Q: What is the target, and where does the binder sit?

A: It is a Bet v I/Major latex protein domain-containing protein from Brassicales, possibly just one domain of it. A 92-residue helical minibinder lies against its strands and nearby loops. All structures and binding outcomes here are computed predictions, not measurements.

Q: Here is the target: MAQMAKSMIEVEINVSADKIFQAIKATSRSVPKLSPEKILSVEEQFGGDCKGTKNWTLSVDGKVEKMKERVEIDEENKSMTVFVYDGDVMENYSSFTCNLQIIPKLHGRSVARWSWEYEKLHSDSPAPNKYMDFAVYLTKDIETNLLKKT

And the starting binder: MTPEEYRAAKAAQERRVMAGRRRHRRVMRRAERRGARLTPEQEARYKELRVRIRLLQIEIHFAEPESGEEAELFRQKEVALDEAIEILESAQ

The predicted pose of the binder on its target:
Amino acid sequence: MAQMAKSMIEVEINVSADKIFQAIKATSRSVPKLSPEKILSVEEQFGGDCKGTKNWTLSVDGKVEKMKERVEIDEENKSMTVFVYDGDVMENYSSFTCNLQIIPKLHGRSVARWSWEYEKLHSDSPAPNKYMDFAVYLTKDIETNLLKKT
Amino acid sequence: MTPEEYRAAKAAQERRVMAGRRRHRRVMRRAERRGARLTPEQEARYKELRVRIRLLQIEIHFAEPESGEEAELFRQKEVALDEAIEILESAQ
Repeated sequence: MAQMAKSMIEVEINVSADKIFQAIKATSRSVPKLSPEKILSVEEQFGGDCKGTKNWTLSVDGKVEKMKERVEIDEENKSMTVFVYDGDVMENYSSFTCNLQIIPKLHGRSVARWSWEYEKLHSDSPAPNKYMDFAVYLTKDIETNLLKKT
Repeated sequence: MTPEEYRAAKAAQERRVMAGRRRHRRVMRRAERRGARLTPEQEARYKELRVRIRLLQIEIHFAEPESGEEAELFRQKEVALDEAIEILESAQ
């Protein structure tokens, strides 16, 4: 029954919640520019069974990985949920979902709360630590690049 | 069809898909424990079905509740689950 596992991390950000959420929300336009070493390409799909999905090529732990996903955006809560359905991630998991919530803090700061829900495909599938690390590094890259610009 | 009949049919469909998901997990775990092997053709098709099942699950999440689109997606998911199970049960 419950093979579902959860993980959560929080990343402190010295950029306002509005600014970072807008950058991350505009993923196909902004994120590759804000983290070019980690986001190698993204393509949006507009037709057929894959409508509304995106195909990502990423650098994860020094290796090129592909990921196909669909995103749900919650503007009010500054939250996005990424539903992964294909790609290298799914070699180890039968389901894999990531949520990002941007929490505003005082003095133009924020917190990125990343959480994962996943089900291991095999009994020996590892926990998703490399993807959690990727999320942290992606967040820091975006922060760094947003701070370079006024 | 009355509203009550519609709701009953929809609930029955959802129950079948949920049962199919549970059965798929059981069959998959059993195949793994016994070291079952798929042919390259079976393995390719099974992987394709897993992608399709996951995408259908996502599309159901986004579909208008109680719409014809939602009902069709559940039907497709049920069919895909049945085929995935058949492949696993046929494995050596």

How do they meet?

A: Mainly through binder helix 2. Its V51, R54 and L55 gather around target Y85, while I58, H61 and F62 cover a patch formed by target R70, E72 and F83. Binder R50 hydrogen-bonds to the backbone of target M90 and, like M28 in helix 1, touches target L121. Each round is compared with the baseline, the best design so far.

Q: If I58V+H61E+E89R were built, would it beat the starting design?

A: Probably not; it is predicted to fall short. The smaller V58 loses target Y85, E61 gives up target E72 and F83, and binder R50 loses its hydrogen bond. Position 89, in helix 3, makes no lasting contact. Thinner packing and repulsion from target E72 could both contribute.

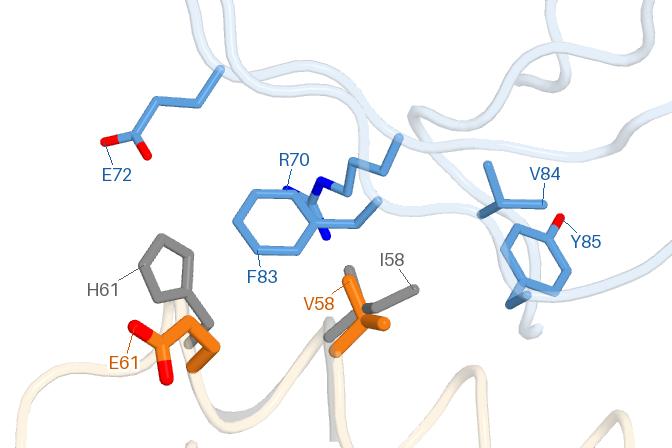
I58V+H61E near target R70, E72, F83 and Y85, with old side chains gray, new ones orange and target residues blue. Here and below, any dashes link polar atoms that lie close in one sampled model; the text goes by what most predictions agree on, which may be fewer bonds.

Q: How does E32L+L55M+E59N compare with the baseline in affinity?

A: It is a close match in the predictions, so the baseline stays. M55 adds target D49 and C50 to its Y85 contact, N59 hydrogen-bonds to target R70, and binder F62 reaches target V71. Losses may offset this: binder R50 leaves target M90 and L121, and position 32 in helix 1 loses its faint contacts.

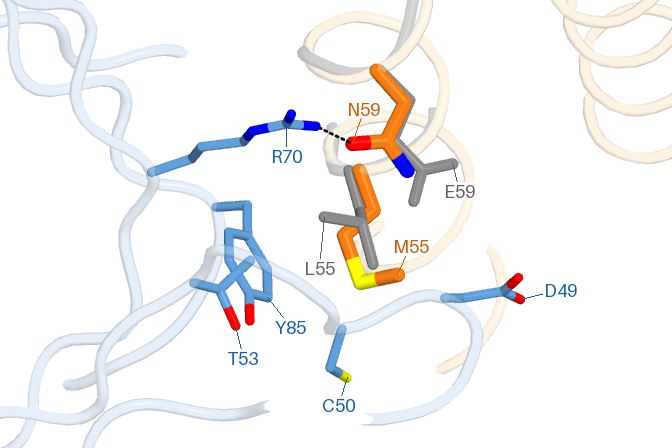
L55M+E59N beside target D49, C50, R70 and Y85.

Q: Which binds more tightly, E32H+R54V+F62I or the baseline?

A: The baseline, by a wide predicted margin. The variant cannot be placed reliably, so its contacts are unknown. Shortening R54 beside target Y85, or removing the F62 ring from target R70, E72 and F83, may cost packing, but no substitution can be singled out.

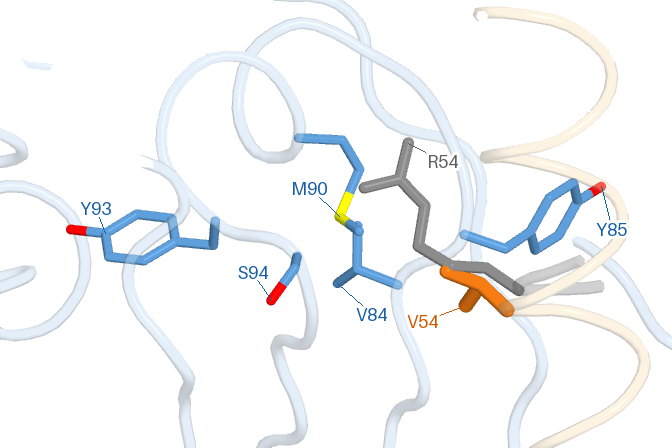
R54V near target Y85, M90 and Y93.

Q: How does R54P alone bind?

A: About as well as the baseline in the predictions, and it is not kept. Proline retains target Y85 and adds M90, while binder R50 gains a hydrogen bond to the backbone of target Y93. Proline often strains a helix, yet appears tolerated here, suggesting that arginine's charge is dispensable.

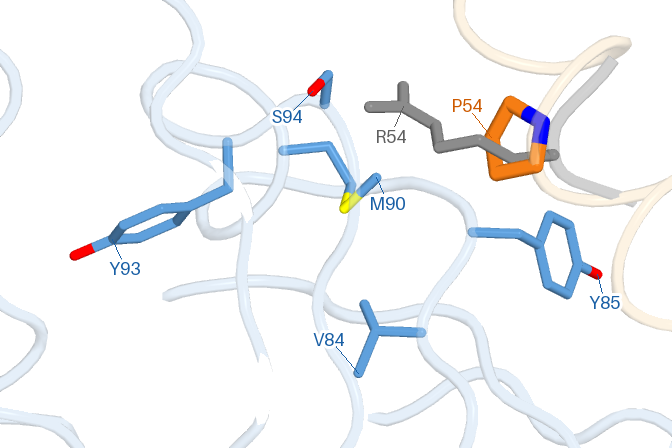
R54P beside target Y85, M90 and Y93.

Q: Any binding benefit from R50F+V51W+I58L?

A: None; it is a large predicted liability, with no dependable bound arrangement. Phenylalanine cannot make arginine's hydrogen bond to target M90, tryptophan may crowd target Y85 and D86, and leucine changes the shape facing target F83. Their effects cannot be separated.

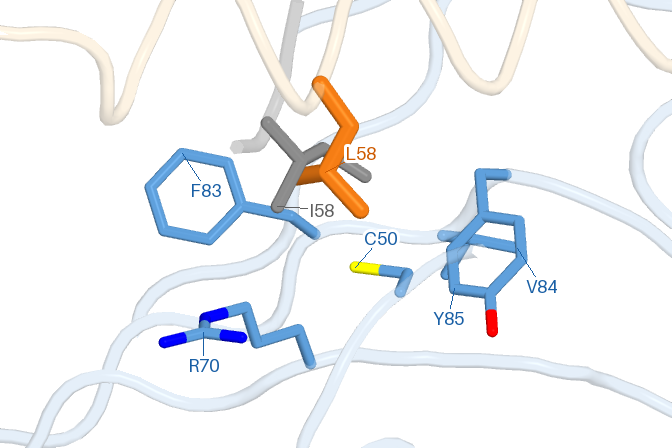
I58L among target R70, F83 and Y85.

Q: Does H61M sacrifice binding strength?

A: No, predicted strength is preserved, though the baseline keeps histidine. Methionine loses target E72, hydrogen bond included, but still rests against target F83. Covering that ring may matter more than the polar contact.

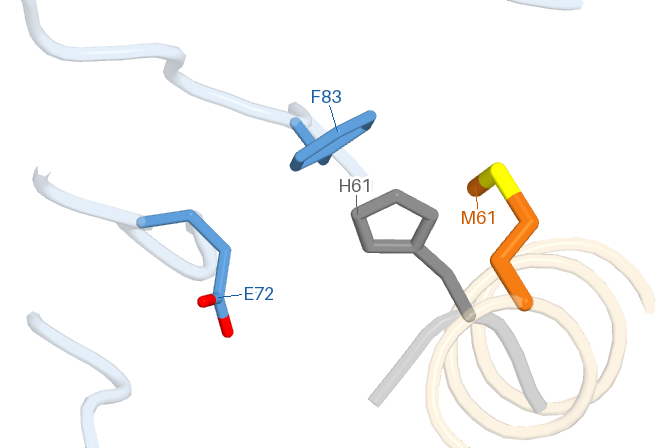
H61M beside target E72 and F83.

Q: Would an I58D variant beat the baseline?

A: Probably not; it is predicted to fall far short, and no convincing complex emerges. Isoleucine fits against target R70, F83 and Y85. A short, charged aspartate probably loses that nonpolar packing and is costly to bury beside two aromatic rings, even with an arginine nearby.

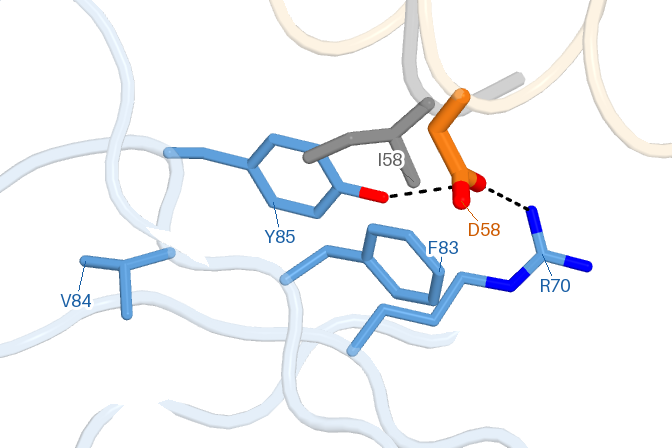
I58D among target R70, F83 and Y85.

Q: How does the affinity of R50K+L55M compare?

A: It is predicted to fall below the baseline. K50 holds neither target M90 nor L121, and M55 touches only target Y85, as leucine does. The same methionine appears in the earlier even result, which casts suspicion on lysine without isolating it.

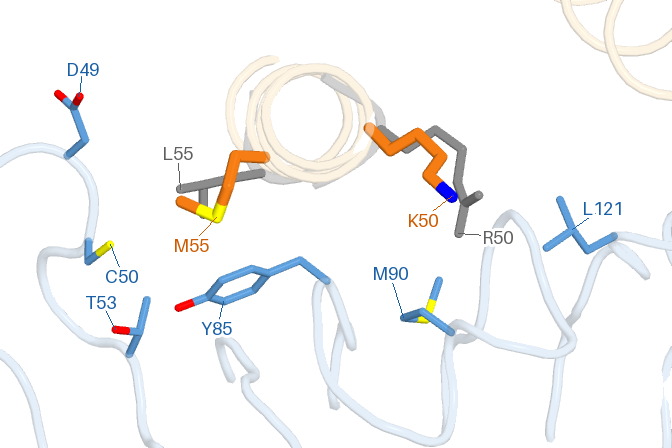
R50K+L55M near target Y85, M90 and L121.

Q: Which is the tighter binder, H61E+F74Y+E89R or the baseline?

A: The baseline is expected to be, and the variant's placement is uncertain. Positions 74 and 89 in helix 3 have no stable target contacts beforehand, whereas H61 bonds to target E72. Facing that acid with another is a plausible penalty, but both rounds containing H61E also contain E89R.

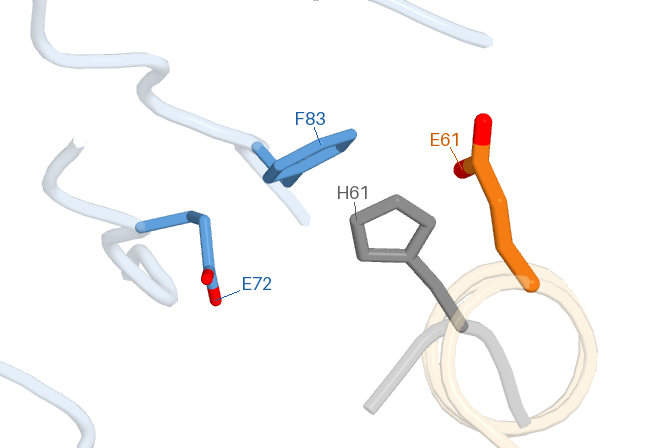
H61E beside target E72 and F83.

Q: Describe how I58W+E59Q binds relative to the baseline.

A: Far more weakly, the predictions say, with no trustworthy structure to inspect. In the baseline, I58 nestles against target R70, F83 and Y85, while E59 only grazes target D49 and R70. Tryptophan may be too bulky for that space, though this round cannot separate the substitutions.

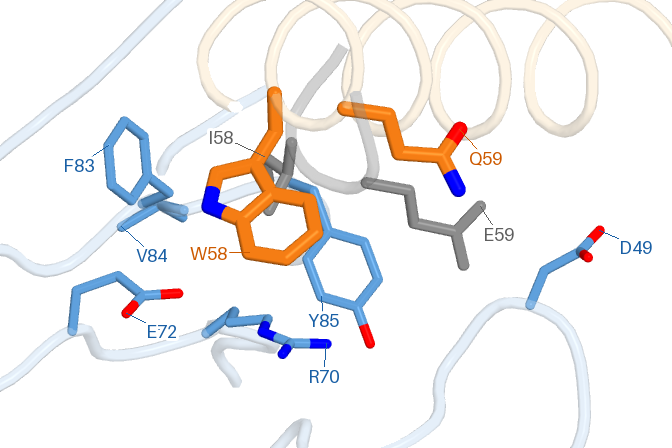
I58W+E59Q near target D49, R70, F83 and Y85.

Q: Is there any benefit from A8R+Q13V+R21H?

A: Yes, a predicted benefit, and all three enter the baseline. These helix 1 positions make no persistent target contact before or after, and binder R50 even loses its hydrogen bond to target M90. The contacts do not explain the gain.

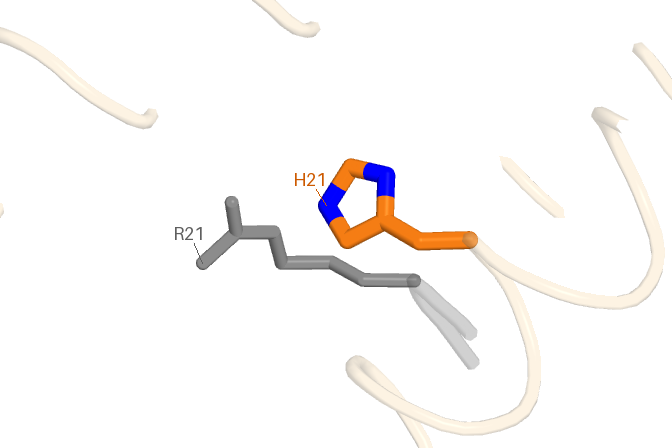
R21H, with no target residue close enough to draw.

Q: Does D82E cost this baseline any strength?

A: No, computed binding is about the same, and the substitution is not adopted. It lengthens an acidic side chain in helix 3, and neither version engages the target.

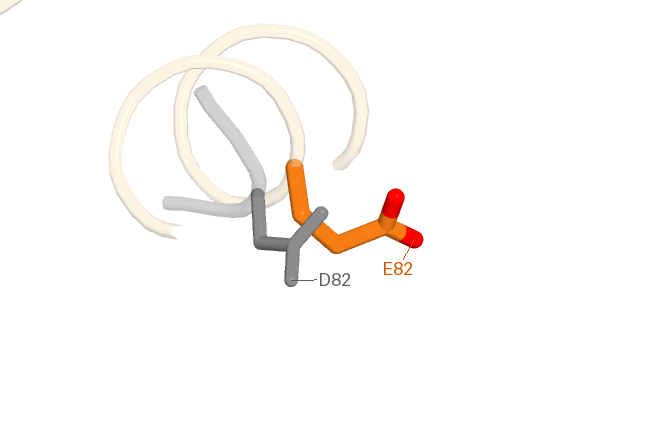
D82E, with no target residue near enough to show.

Q: If E14L+E59Q were made, would it outdo the baseline?

A: Most likely, yes; predicted binding improves, and both are carried forward. E59 only brushes target D49, but Q59 hydrogen-bonds to target R70 and the backbone of target D49 and K51. Binder F62 also gains target V71. An amide can both donate and accept hydrogen bonds, which probably suits this loop. Position 14 in helix 1 stays out of contact, though it may contribute.

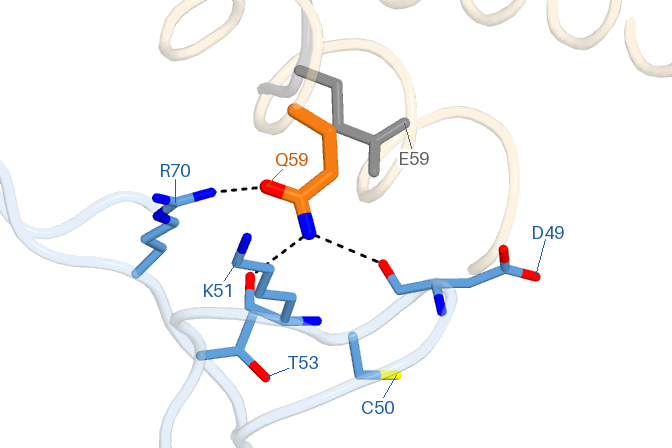
E59Q beside target D49, K51 and R70.

Q: Where does K77F stand in affinity?

A: It is predicted to outperform the baseline, and it is kept. An aromatic ring replaces a positive charge in helix 3, but neither residue holds a target contact, so the interface offers no explanation.

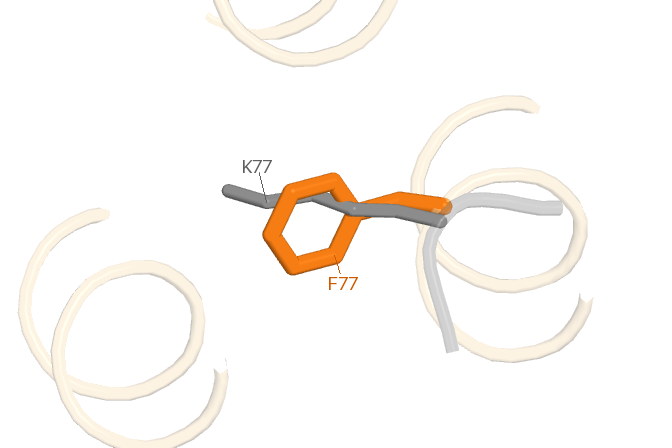
K77F, with no target residue within drawing range.

Q: Between R50Y+V51K+L55F and the baseline, which binds more tightly?

A: The baseline, and the predicted gap is large. Y50 trades a faint touch on target L121 for S94, K51 forms a salt bridge with target D86 but loses valine's packing on Y85, and F55 keeps target Y85 while shifting from D49 to C50. Meanwhile, binder R52 loses the salt bridge to target D49 that it has in the baseline, and binder H61 stops packing against target E72. The larger side chains at 51 and 55 may unseat the helix despite their new contacts.

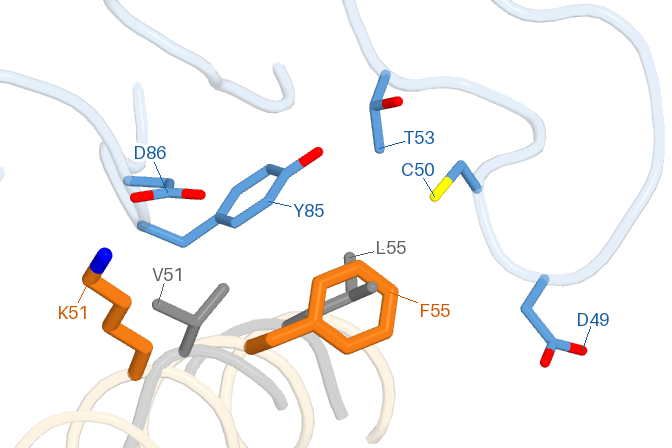
V51K+L55F near target D49, C50, Y85 and D86.

Q: How does Q59E bind compared with the baseline?

A: Much more weakly in the predictions, so glutamine stays. The hydrogen bonds to target D49, K51 and R70 vanish, binder R52 loses its salt bridge, and binder F62 loses target V71. Glutamate is similar in size but lacks the amide's donor and is probably repelled by target D49. This reversal isolates the value of Q59, and suggests that tryptophan is the problem in I58W+E59Q.

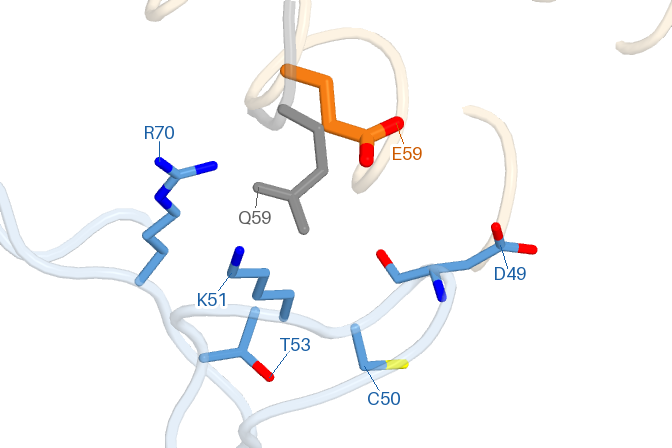
Q59E beside target D49, K51 and R70.

Q: Which design is best overall?

A: The one carrying A8R+Q13V+E14L+R21H+E59Q+K77F. It is predicted to bind far better than the start, with a confidently modelled interface.

Its sequence is: MTPEEYRRAKAAVLRRVMAGHRRHRRVMRRAERRGARLTPEQEARYKELRVRIRLLQIQIHFAEPESGEEAELFRQFEVALDEAIEILESAQ

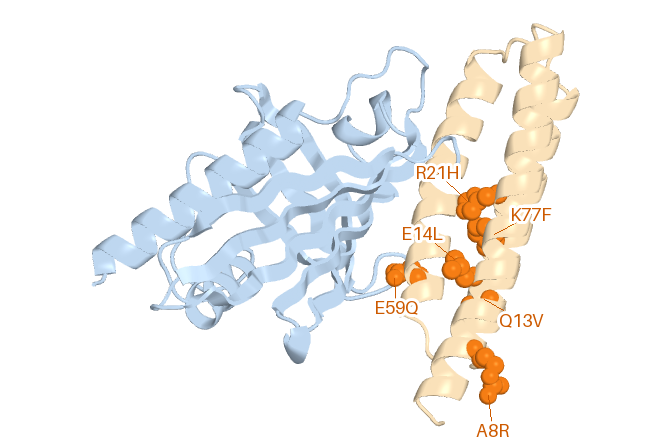
The final complex, with the target pale blue, the binder pale orange and side chains that differ from the start as orange spheres.

Q: What does this target want from a binder?

A: The predictions favor a helix with well-fitted nonpolar side chains over the target's strands: V51 and L55 on target Y85, I58 against target R70, F83 and Y85, and F62 across target R70, V71, E72 and F83. Beside that patch they favor a neutral amide, Q59, bonding to the target's loop backbone and R70, with binder R52 pairing with target D49.

Binder position 54 accepts arginine or proline against target Y85, and 61 accepts histidine or methionine against target F83. Some substitutions outside the interface also help, for unexplained reasons.

The predictions most clearly disfavor acids at binder positions 58 and 59. With less certainty, because the evidence comes from combined substitutions, they also argue against glutamate at 61, bulkier residues at 51 and 58, and giving up the ring at 62.